The starting design is an antibody Fv set against an Ig-like domain-containing protein from Escherichia, possibly a single domain of it.

Target: MPKITLTVEDTIRIVLNNDDVLSLVKQKYLESTPPEFDLSELEALVSDTSDDDEPEADESETDTDSLALSETTVSGKAGDTLTVQVTAAGDSDVQVNTSDLSVATAEYADGVLTITLVAEGTATITLTKGESSAEVAVTVTAD

Starting design: VH: QVQLVQSGAEVKKPGASVKVSCKAFGYSLTHFWLHWVRQAPGQGLEWVGWILPKSGTTNYAQKFQGRVTMTRDTSISTAYMELSRLRSDDTAVYYCARQDTRTVALDIWGQGTMVTVSS VL: DIQMTQSPSSVSASVGDRVTIACRASESVHKYVNWYQQRPGKAPQLLIYAASNLQSGVPSRFSGSGSGTDFTLTINSLQPEDFATYYCQQYFKQPRTFGGGTKLEIK

Predicted complex (target, then binder):
């Protein structure tokens, strides 16, 4: 059987235009190379085959988002409400999550993270603003 | 385009360890919680734990405490789950999954890594 | 740990049928329940978050309801691609726990 001859570009496009094939190529790369190898070049090629958007490049100028917290560890008793001052810059919204809603909940408004301590235990609260993030370790004690 | 790609299948003997990798494509690993979930053959889903890739903070289900270690290398956008002192009942498909910050749900899953523990 | 009990464990149905799957938590989880679909040989996929919100790209024939301890996933007018296993998951309290699954089979 004659061999099919493809250009480097054609070969890359065939691999990148089939999601199942692309997933297998990425998996084989991880299996054959230690994790210390950088797959950013392959990921860039996948992004380039999507000619209809470059949101990553123009939106990465918003890397000016920043978050800074007055405290990264807080504690108290069930029923307490604690506040942490948040210095935030940039246009992105702040998202707040907790690892355990039964232990602690939190919300953010106007530069203040308000943490409600619900029940004895530990929880991790995260704030995310664009590319920036910050964490608060919460301990709720019995008394 | 947003994907989690896991390392290939592993066959191990009881008492050994396994380390499964999970590489993020199309998004920054450090911006999302990452969960590990396993599924024994013919069985349901079982939560193993999570890692916050930016800080390396982890939380494990009690069943795995002392045997599981979740780590990451942010420079290559890769997370790892290592399970030691393997037993036959650790035979399962192991998934990594991203927690979306808005919905607080596992919106992107890796393809799974089959780990078989047999003598 | 919060136990999530799904019922039925399996159900046989035909294309076009309406199917209801129940999930009950051992204590209140408020609205903090997600639903996942797992097709044979595939990873799970998110269907419903926060009990009733449809994930982007999920067909409108899927819906979720409930709060507290009792939750329901409903599939109207089953399609061939809907034959899969469905899991509820609570995320109110650590450890996060899944229901045992409901296998939806073609009749």
């Amino acid at each position: 059987m004659p061999k099919i001859t493809l250009t480097v570009e054609d070969t890359i496009r065939i691999v990148l235009n089939n999601d199942d094939v692309l997933s297998l190529v990425k998996q084989k790369y991880l299996e054959s190379t230690p994790p210390e190898f950088d797959l950013s070049e392959l990921e860039a090629l996948v992004s380039d085959t999507s000619d209809d958007d470059e949101p990553e490049a123009d939106e990465s100028e918003t890397d000016t988002d920043s978050l800074a917290l007055s405290e990264t560890t807080v504690s108290g008793k069930a029923g307490d409400t604690l506040t942490v001052q948040v210095t935030a810059a940039g246009d992105s919204d702040v998202q707040v999550n907790t690892s355990d809603l039964s232990v602690a909940t939190a919300e953010y408004a106007d530069g203040v993270l308000t943490i409600t301590l619900v029940a004895e235990g530990t929880a991790t609260i995260t704030l995310t603003k664009g590319e920036s993030s910050a964490e608060v370790a919460v301990t709720v004690t019995a008394d | 385009q947003v994907q989690l790609v896991q390392s290939g299948a592993e066959v191990k003997k009881p008492g050994a360890s396994v380390k499964v990798s999970c590489k993020a494509f199309g998004y920054s690993l450090t911006h999302f919680w990452l969960h590990w979930v396993r599924q024994a053959p013919g069985q349901g889903l079982e939560w193993v734990g999570w890692i916050l890739p930016k800080s390396g903070t982890t939380n494990y289900a009690q069943k795995f405490q002392g045997r599981v270690t979740m780590t990451r290398d942010t420079s290559i956008s890769t997370a790892y789950m290592e399970l030691s002192r393997l037993r036959s009942d650790d035979t399962a498909v192991y998934y990594c999954a991203r927690q979306d910050t808005r919905t607080v749900a596992l919106d992107i899953w890796g393809q799974g890594t089959m780990v078989t523990v047999s003598s | 740990d919060i136990q999530m009990t799904q019922s039925p464990s399996s159900v046989s149905a035909s294309v076009g049928d309406r199917v209801t799957i129940a999930c009950r938590a051992s204590e209140s989880v408020h609205k903090y329940v997600n639903w996942y679909q797992q097709r044979p040989g595939k990873a799970p996929q998110l269907l419903i978050y926060a009990a009733s919100n449809l994930q982007s790209g999920v067909p409108s024939r899927f819906s979720g309801s409930g709060s507290g301890t009792d939750f329901t996933l409903t599939i109207n007018s089953l399609q061939p691609e809907d034959f899969a296993t469905y899991y509820c998951q609570q995320y109110f309290k650590q450890p996060r726990t899944f229901g045992g699954g409901t296998k939806l089979e073609i009749k």

Antibody residues are labelled HC (heavy chain) or LC (light chain) and numbered sequentially along each chain; unlabelled residues belong to the target. All structures and effects are computed, and none has been confirmed by experiment.

The light chain holds a target loop, with LC Tyr32, Tyr91 and Phe92 gathered around Leu101. HC Trp33 and HC Leu52 lie against the strand surface at Thr126, while HC Ser55 and HC Thr57 hydrogen-bond to Glu135. The heavy-chain framework rests on a helical patch that includes Lys26 and Leu30. This design is the first reference, and each variant is built on and compared with the reference current at the time.

For binding to the target, HC S55H is predicted to be strongly detrimental. In the reference, this CDR-H2 serine offers its small hydroxyl to the carboxylate of Glu135. A bulky imidazole may be unable to reproduce that geometry, although the variant yields no reliable pose in which to check.

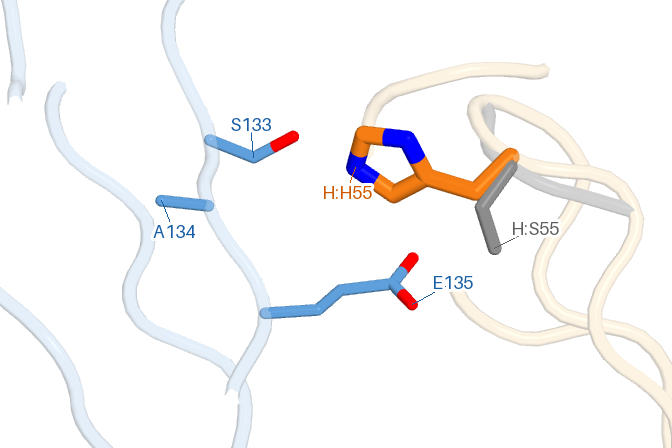
HC S55H is overlaid on the reference pose near Ser133 and Glu135, with the old side chain gray, the new one orange and target residues blue. These views use one predicted model apiece and draw its polar contacts as dashes; the text follows the consensus of the predictions, so the two can differ.

Applied to the reference, LC F92L/K93H is expected to disfavor binding sharply. In CDR-L3, LC Phe92 lies against Leu101 and Ser102 and pairs its backbone with theirs, while LC Lys93 leans on Ser102. The variant cannot be placed with confidence. Its hold on the loop is probably disturbed, but the two mutations cannot be judged separately here.

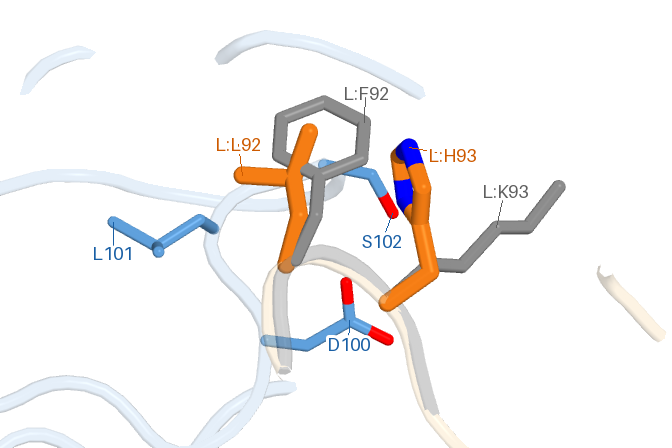
LC F92L/K93H is overlaid on the reference pose beside Asp100, Leu101 and Ser102.

Of the reference and the HC H31R variant, the better predicted binder is the variant. The CDR-H1 histidine touches Glu131 and hydrogen-bonds to its backbone. Arginine stays against Glu131 but bonds to the backbone of Gly130 instead. A long, positively charged side chain plausibly suits this acidic loop. The variant becomes the reference.

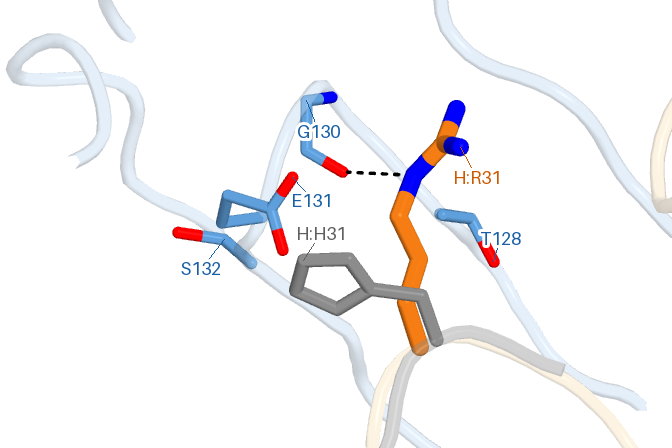
HC H31R is shown with Thr128, Gly130 and Glu131.

The modelled interaction between the target and the LC F92W variant suffers severely. Tryptophan is aromatic like the phenylalanine it replaces, but its larger ring system may not fit against Leu101 and Ser102 while the backbones stay paired. No dependable pose emerges, so crowding remains an inference.

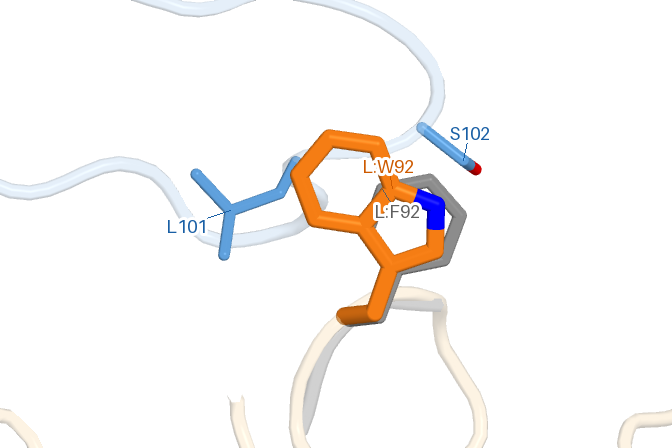
LC F92W is overlaid on the reference pose next to Leu101 and Ser102.

With HC T101N/R102N applied, predicted binding is enhanced. In CDR-H3 of the reference, HC Thr101 bonds through its backbone to Asn97, and HC Arg102 only grazes Gln95. HC Asn101 keeps the backbone bond and adds contact with Gln95, to which HC Asn102 now hydrogen-bonds. The pose shifts, and HC Phe25 leaves Leu39. Amides both donate and accept hydrogen bonds, which may suit this polar strand, but neither mutation can be credited alone. Both are carried forward.

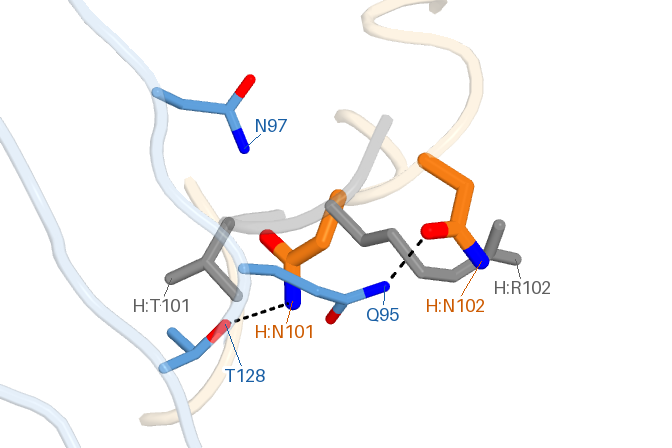
HC T101N/R102N is shown with Gln95, Asn97 and Thr128.

For binding to the target, HC V104N is computed to be beneficial. Valine at this CDR-H3 position scarcely reaches Asn97 and has no polar side-chain group to offer it, whereas asparagine forms a hydrogen bond there. The pose also adjusts, renewing framework contacts with Lys26 and Glu43, so the gain may extend beyond the new bond. This variant is the new reference.

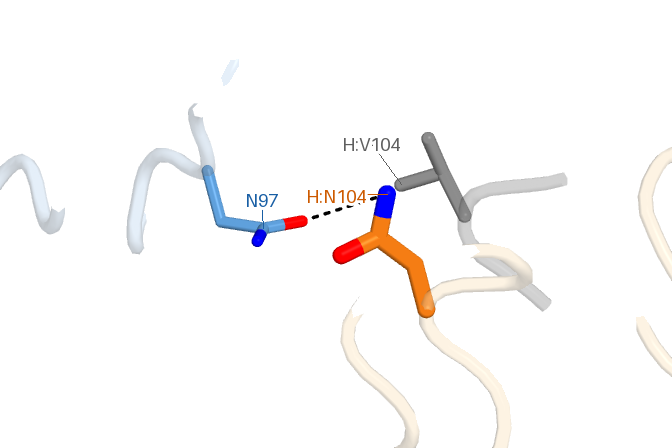
HC V104N is shown beside Asn97.

Applied to the reference, HC W33Y is predicted to disfavor binding strongly. The CDR-H1 tryptophan spans Thr98, Ser99, Thr124 and Thr126 and hydrogen-bonds to Thr126. Tyrosine covers only Ser99 and Thr126 and bonds to the backbone of Thr124 instead. The broad indole seems to provide coverage and a bonding geometry that the smaller ring cannot match, even though LC Gln94 gains contact with Ser99.

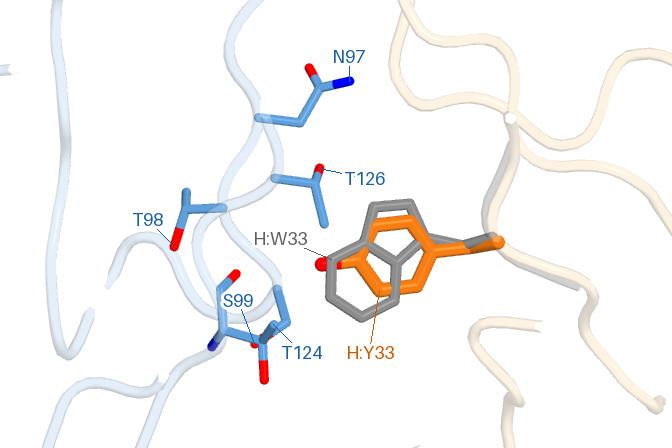
HC W33Y is shown with Thr98, Ser99, Thr124 and Thr126.

Between the reference and the LC F92L variant, the better binder is expected to be the reference. Leucine preserves the backbone pairing and the contact with Leu101 but no longer lies against Ser102; LC Gln94 again picks up Ser99. Together with the tryptophan result, this suggests that the site fits the size and flat shape of phenylalanine. The loss is milder than with LC F92L/K93H, but the reference has since changed, so the difference cannot be assigned cleanly to LC K93H.

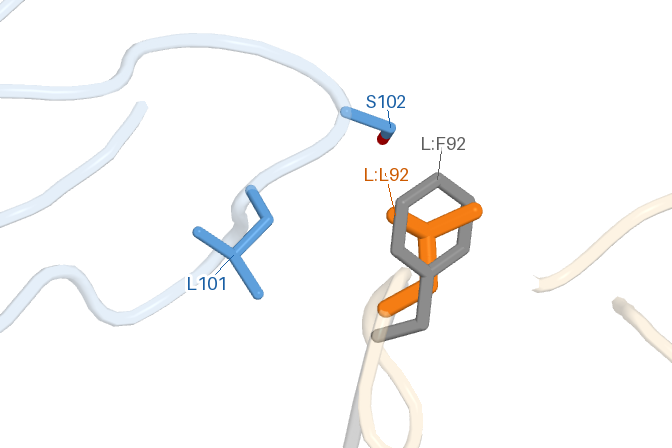
LC F92L is shown beside Leu101 and Ser102.

The computed interaction between the target and the HC L52N variant suffers greatly. In CDR-H2, HC Leu52 rests on Thr126 and Glu135. Asparagine is similar in size but polar, and probably makes a poor partner for the carbon portions of those side chains. The variant has no trustworthy pose to confirm this.

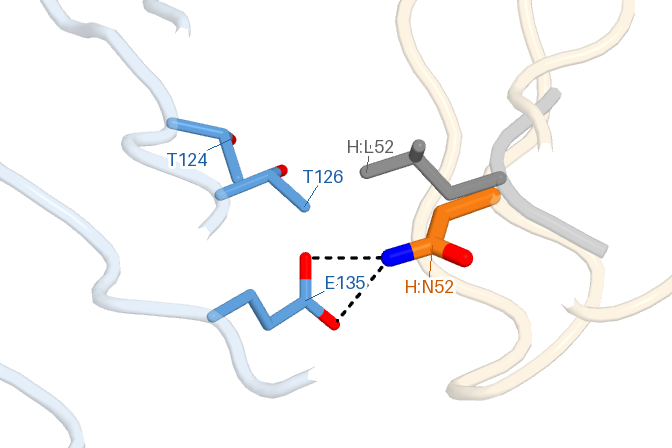
HC L52N is overlaid on the reference pose near Thr124, Thr126 and Glu135.

With HC S28K applied, predicted binding is roughly maintained. The CDR-H1 serine hardly meets Glu131, while the longer lysine lies against it. Meanwhile, HC Gln3 and HC Val5 lose their contacts with Lys26, and these changes may offset one another. The reference keeps serine.

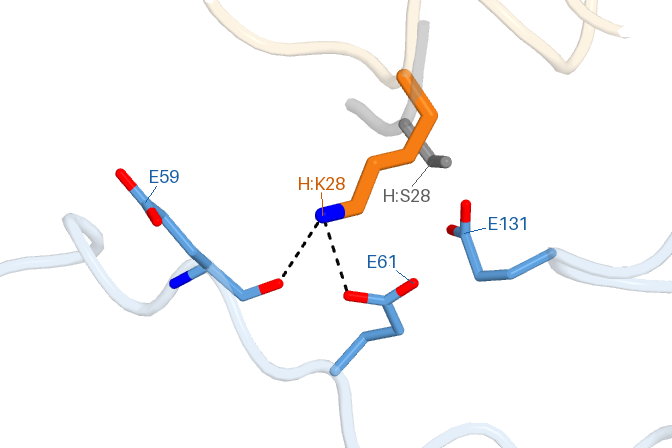
HC S28K is shown with Glu59, Glu61 and Glu131.

For binding to the target, HC L52H/LC Q94Y is predicted to be highly detrimental. One mutation puts a polar ring where leucine meets Thr126 and Glu135. The other enlarges a CDR-L3 residue that touches Asp100 and bonds to it through the backbone. Either or both could be responsible, and the variant finds no convincing placement on the target.

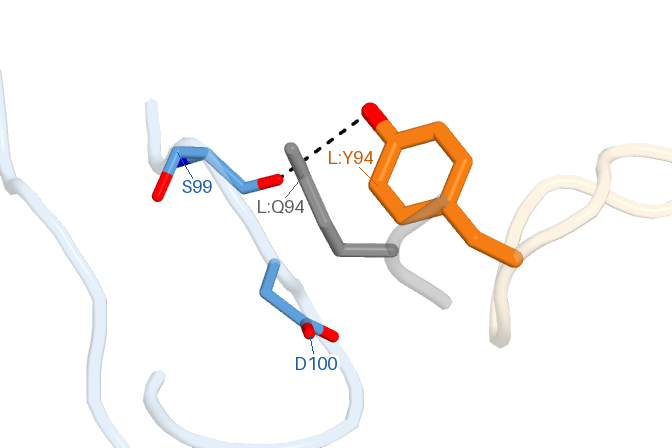
LC Q94Y is overlaid on the reference pose beside Ser99 and Asp100.

Applied to the reference, HC L52I disfavors modelled binding. Isoleucine still meets Thr126 and Glu135, but the pose moves. HC Lys54 loses its hydrogen bond to the Ser133 backbone, HC Asn104 loses its bond to Asn97, and HC Phe25 leaves Glu43, while HC Asn101 gains a bond to Gln95. Branching nearer the backbone may change how the antibody sits, which would mean that shape matters here as well as hydrophobicity.

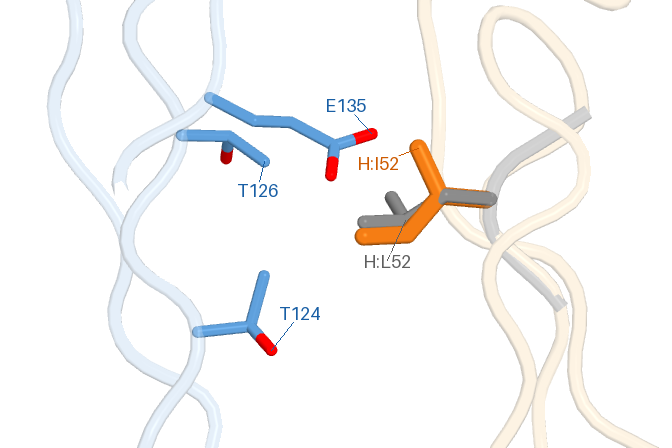
HC L52I is shown near Thr124, Thr126 and Glu135, with the reference overlaid on the variant's pose.

Of the reference and the LC Y91L variant, the better predicted binder is the reference. The CDR-L3 tyrosine presses against Leu101, whereas leucine only brushes it. The shorter side chain apparently leaves this hydrophobic target residue less well enclosed.

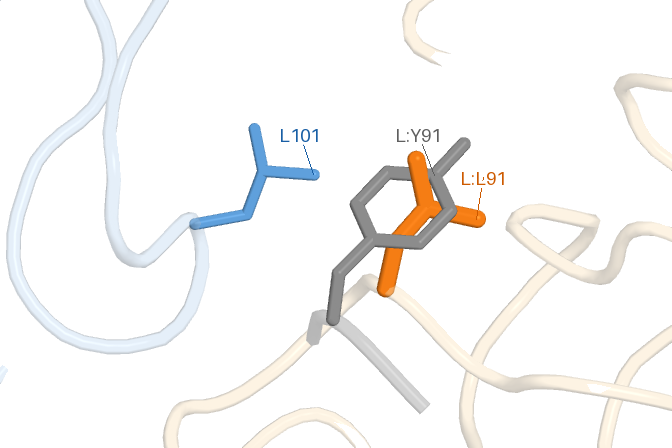
LC Y91L is shown beside Leu101.

The interaction between the target and the HC T57V/N101Q variant is expected to suffer badly. Valine replaces the hydroxyl of HC Thr57 with a methyl group and forfeits the hydrogen bond to Glu135. HC Gln101 retains the backbone bond to Asn97 but lies against Thr128 instead of Gln95. The pose shifts, and framework contacts with Lys26 and Leu30 are lost. The missing hydroxyl is a plausible cause, but neither mutation is tested alone.

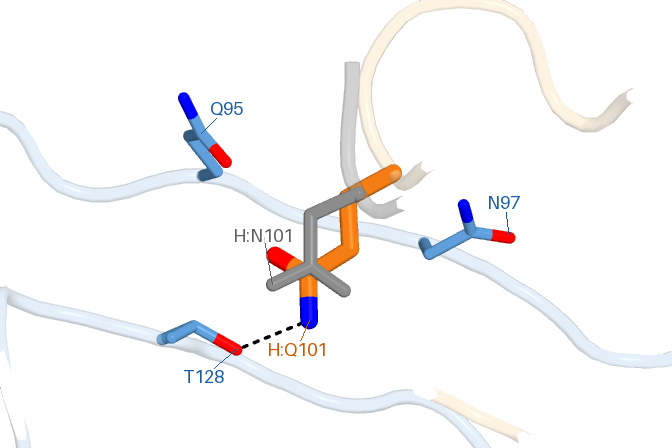
HC N101Q is shown with Gln95, Asn97 and Thr128.

The best design of the series carries HC H31R/T101N/R102N/V104N with an unchanged light chain, and it is predicted to bind far better than the starting design. In its confidently modelled complex, HC Arg31 also forms a salt bridge with Glu131.

Final design: VH: QVQLVQSGAEVKKPGASVKVSCKAFGYSLTRFWLHWVRQAPGQGLEWVGWILPKSGTTNYAQKFQGRVTMTRDTSISTAYMELSRLRSDDTAVYYCARQDNNTNALDIWGQGTMVTVSS VL: DIQMTQSPSSVSASVGDRVTIACRASESVHKYVNWYQQRPGKAPQLLIYAASNLQSGVPSRFSGSGSGTDFTLTINSLQPEDFATYYCQQYFKQPRTFGGGTKLEIK

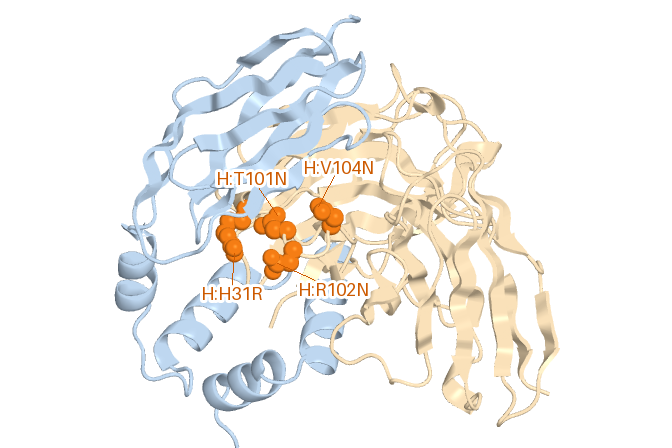
The whole final complex is shown with the target pale blue, the antibody pale orange and the side chains that differ from the start as orange spheres.

Against this target, the predictions favor closely fitted aromatic and nonpolar side chains combined with well-placed polar ones. The Leu101 loop prefers tyrosine at LC 91 and phenylalanine at LC 92, and the surface around Thr126 prefers tryptophan at HC 33 and leucine at HC 52. Arginine at HC 31 suits Gly130 and Glu131, asparagines at HC 101, 102 and 104 together suit Gln95 and Asn97, and small hydroxyl residues at HC 55 and probably HC 57 suit Glu135. The predictions argue against histidine at HC 55, polarity or altered branching at HC 52, and resizing or removing the aromatic rings, since even conservative-looking mutations at these fitted positions are computed to cost binding.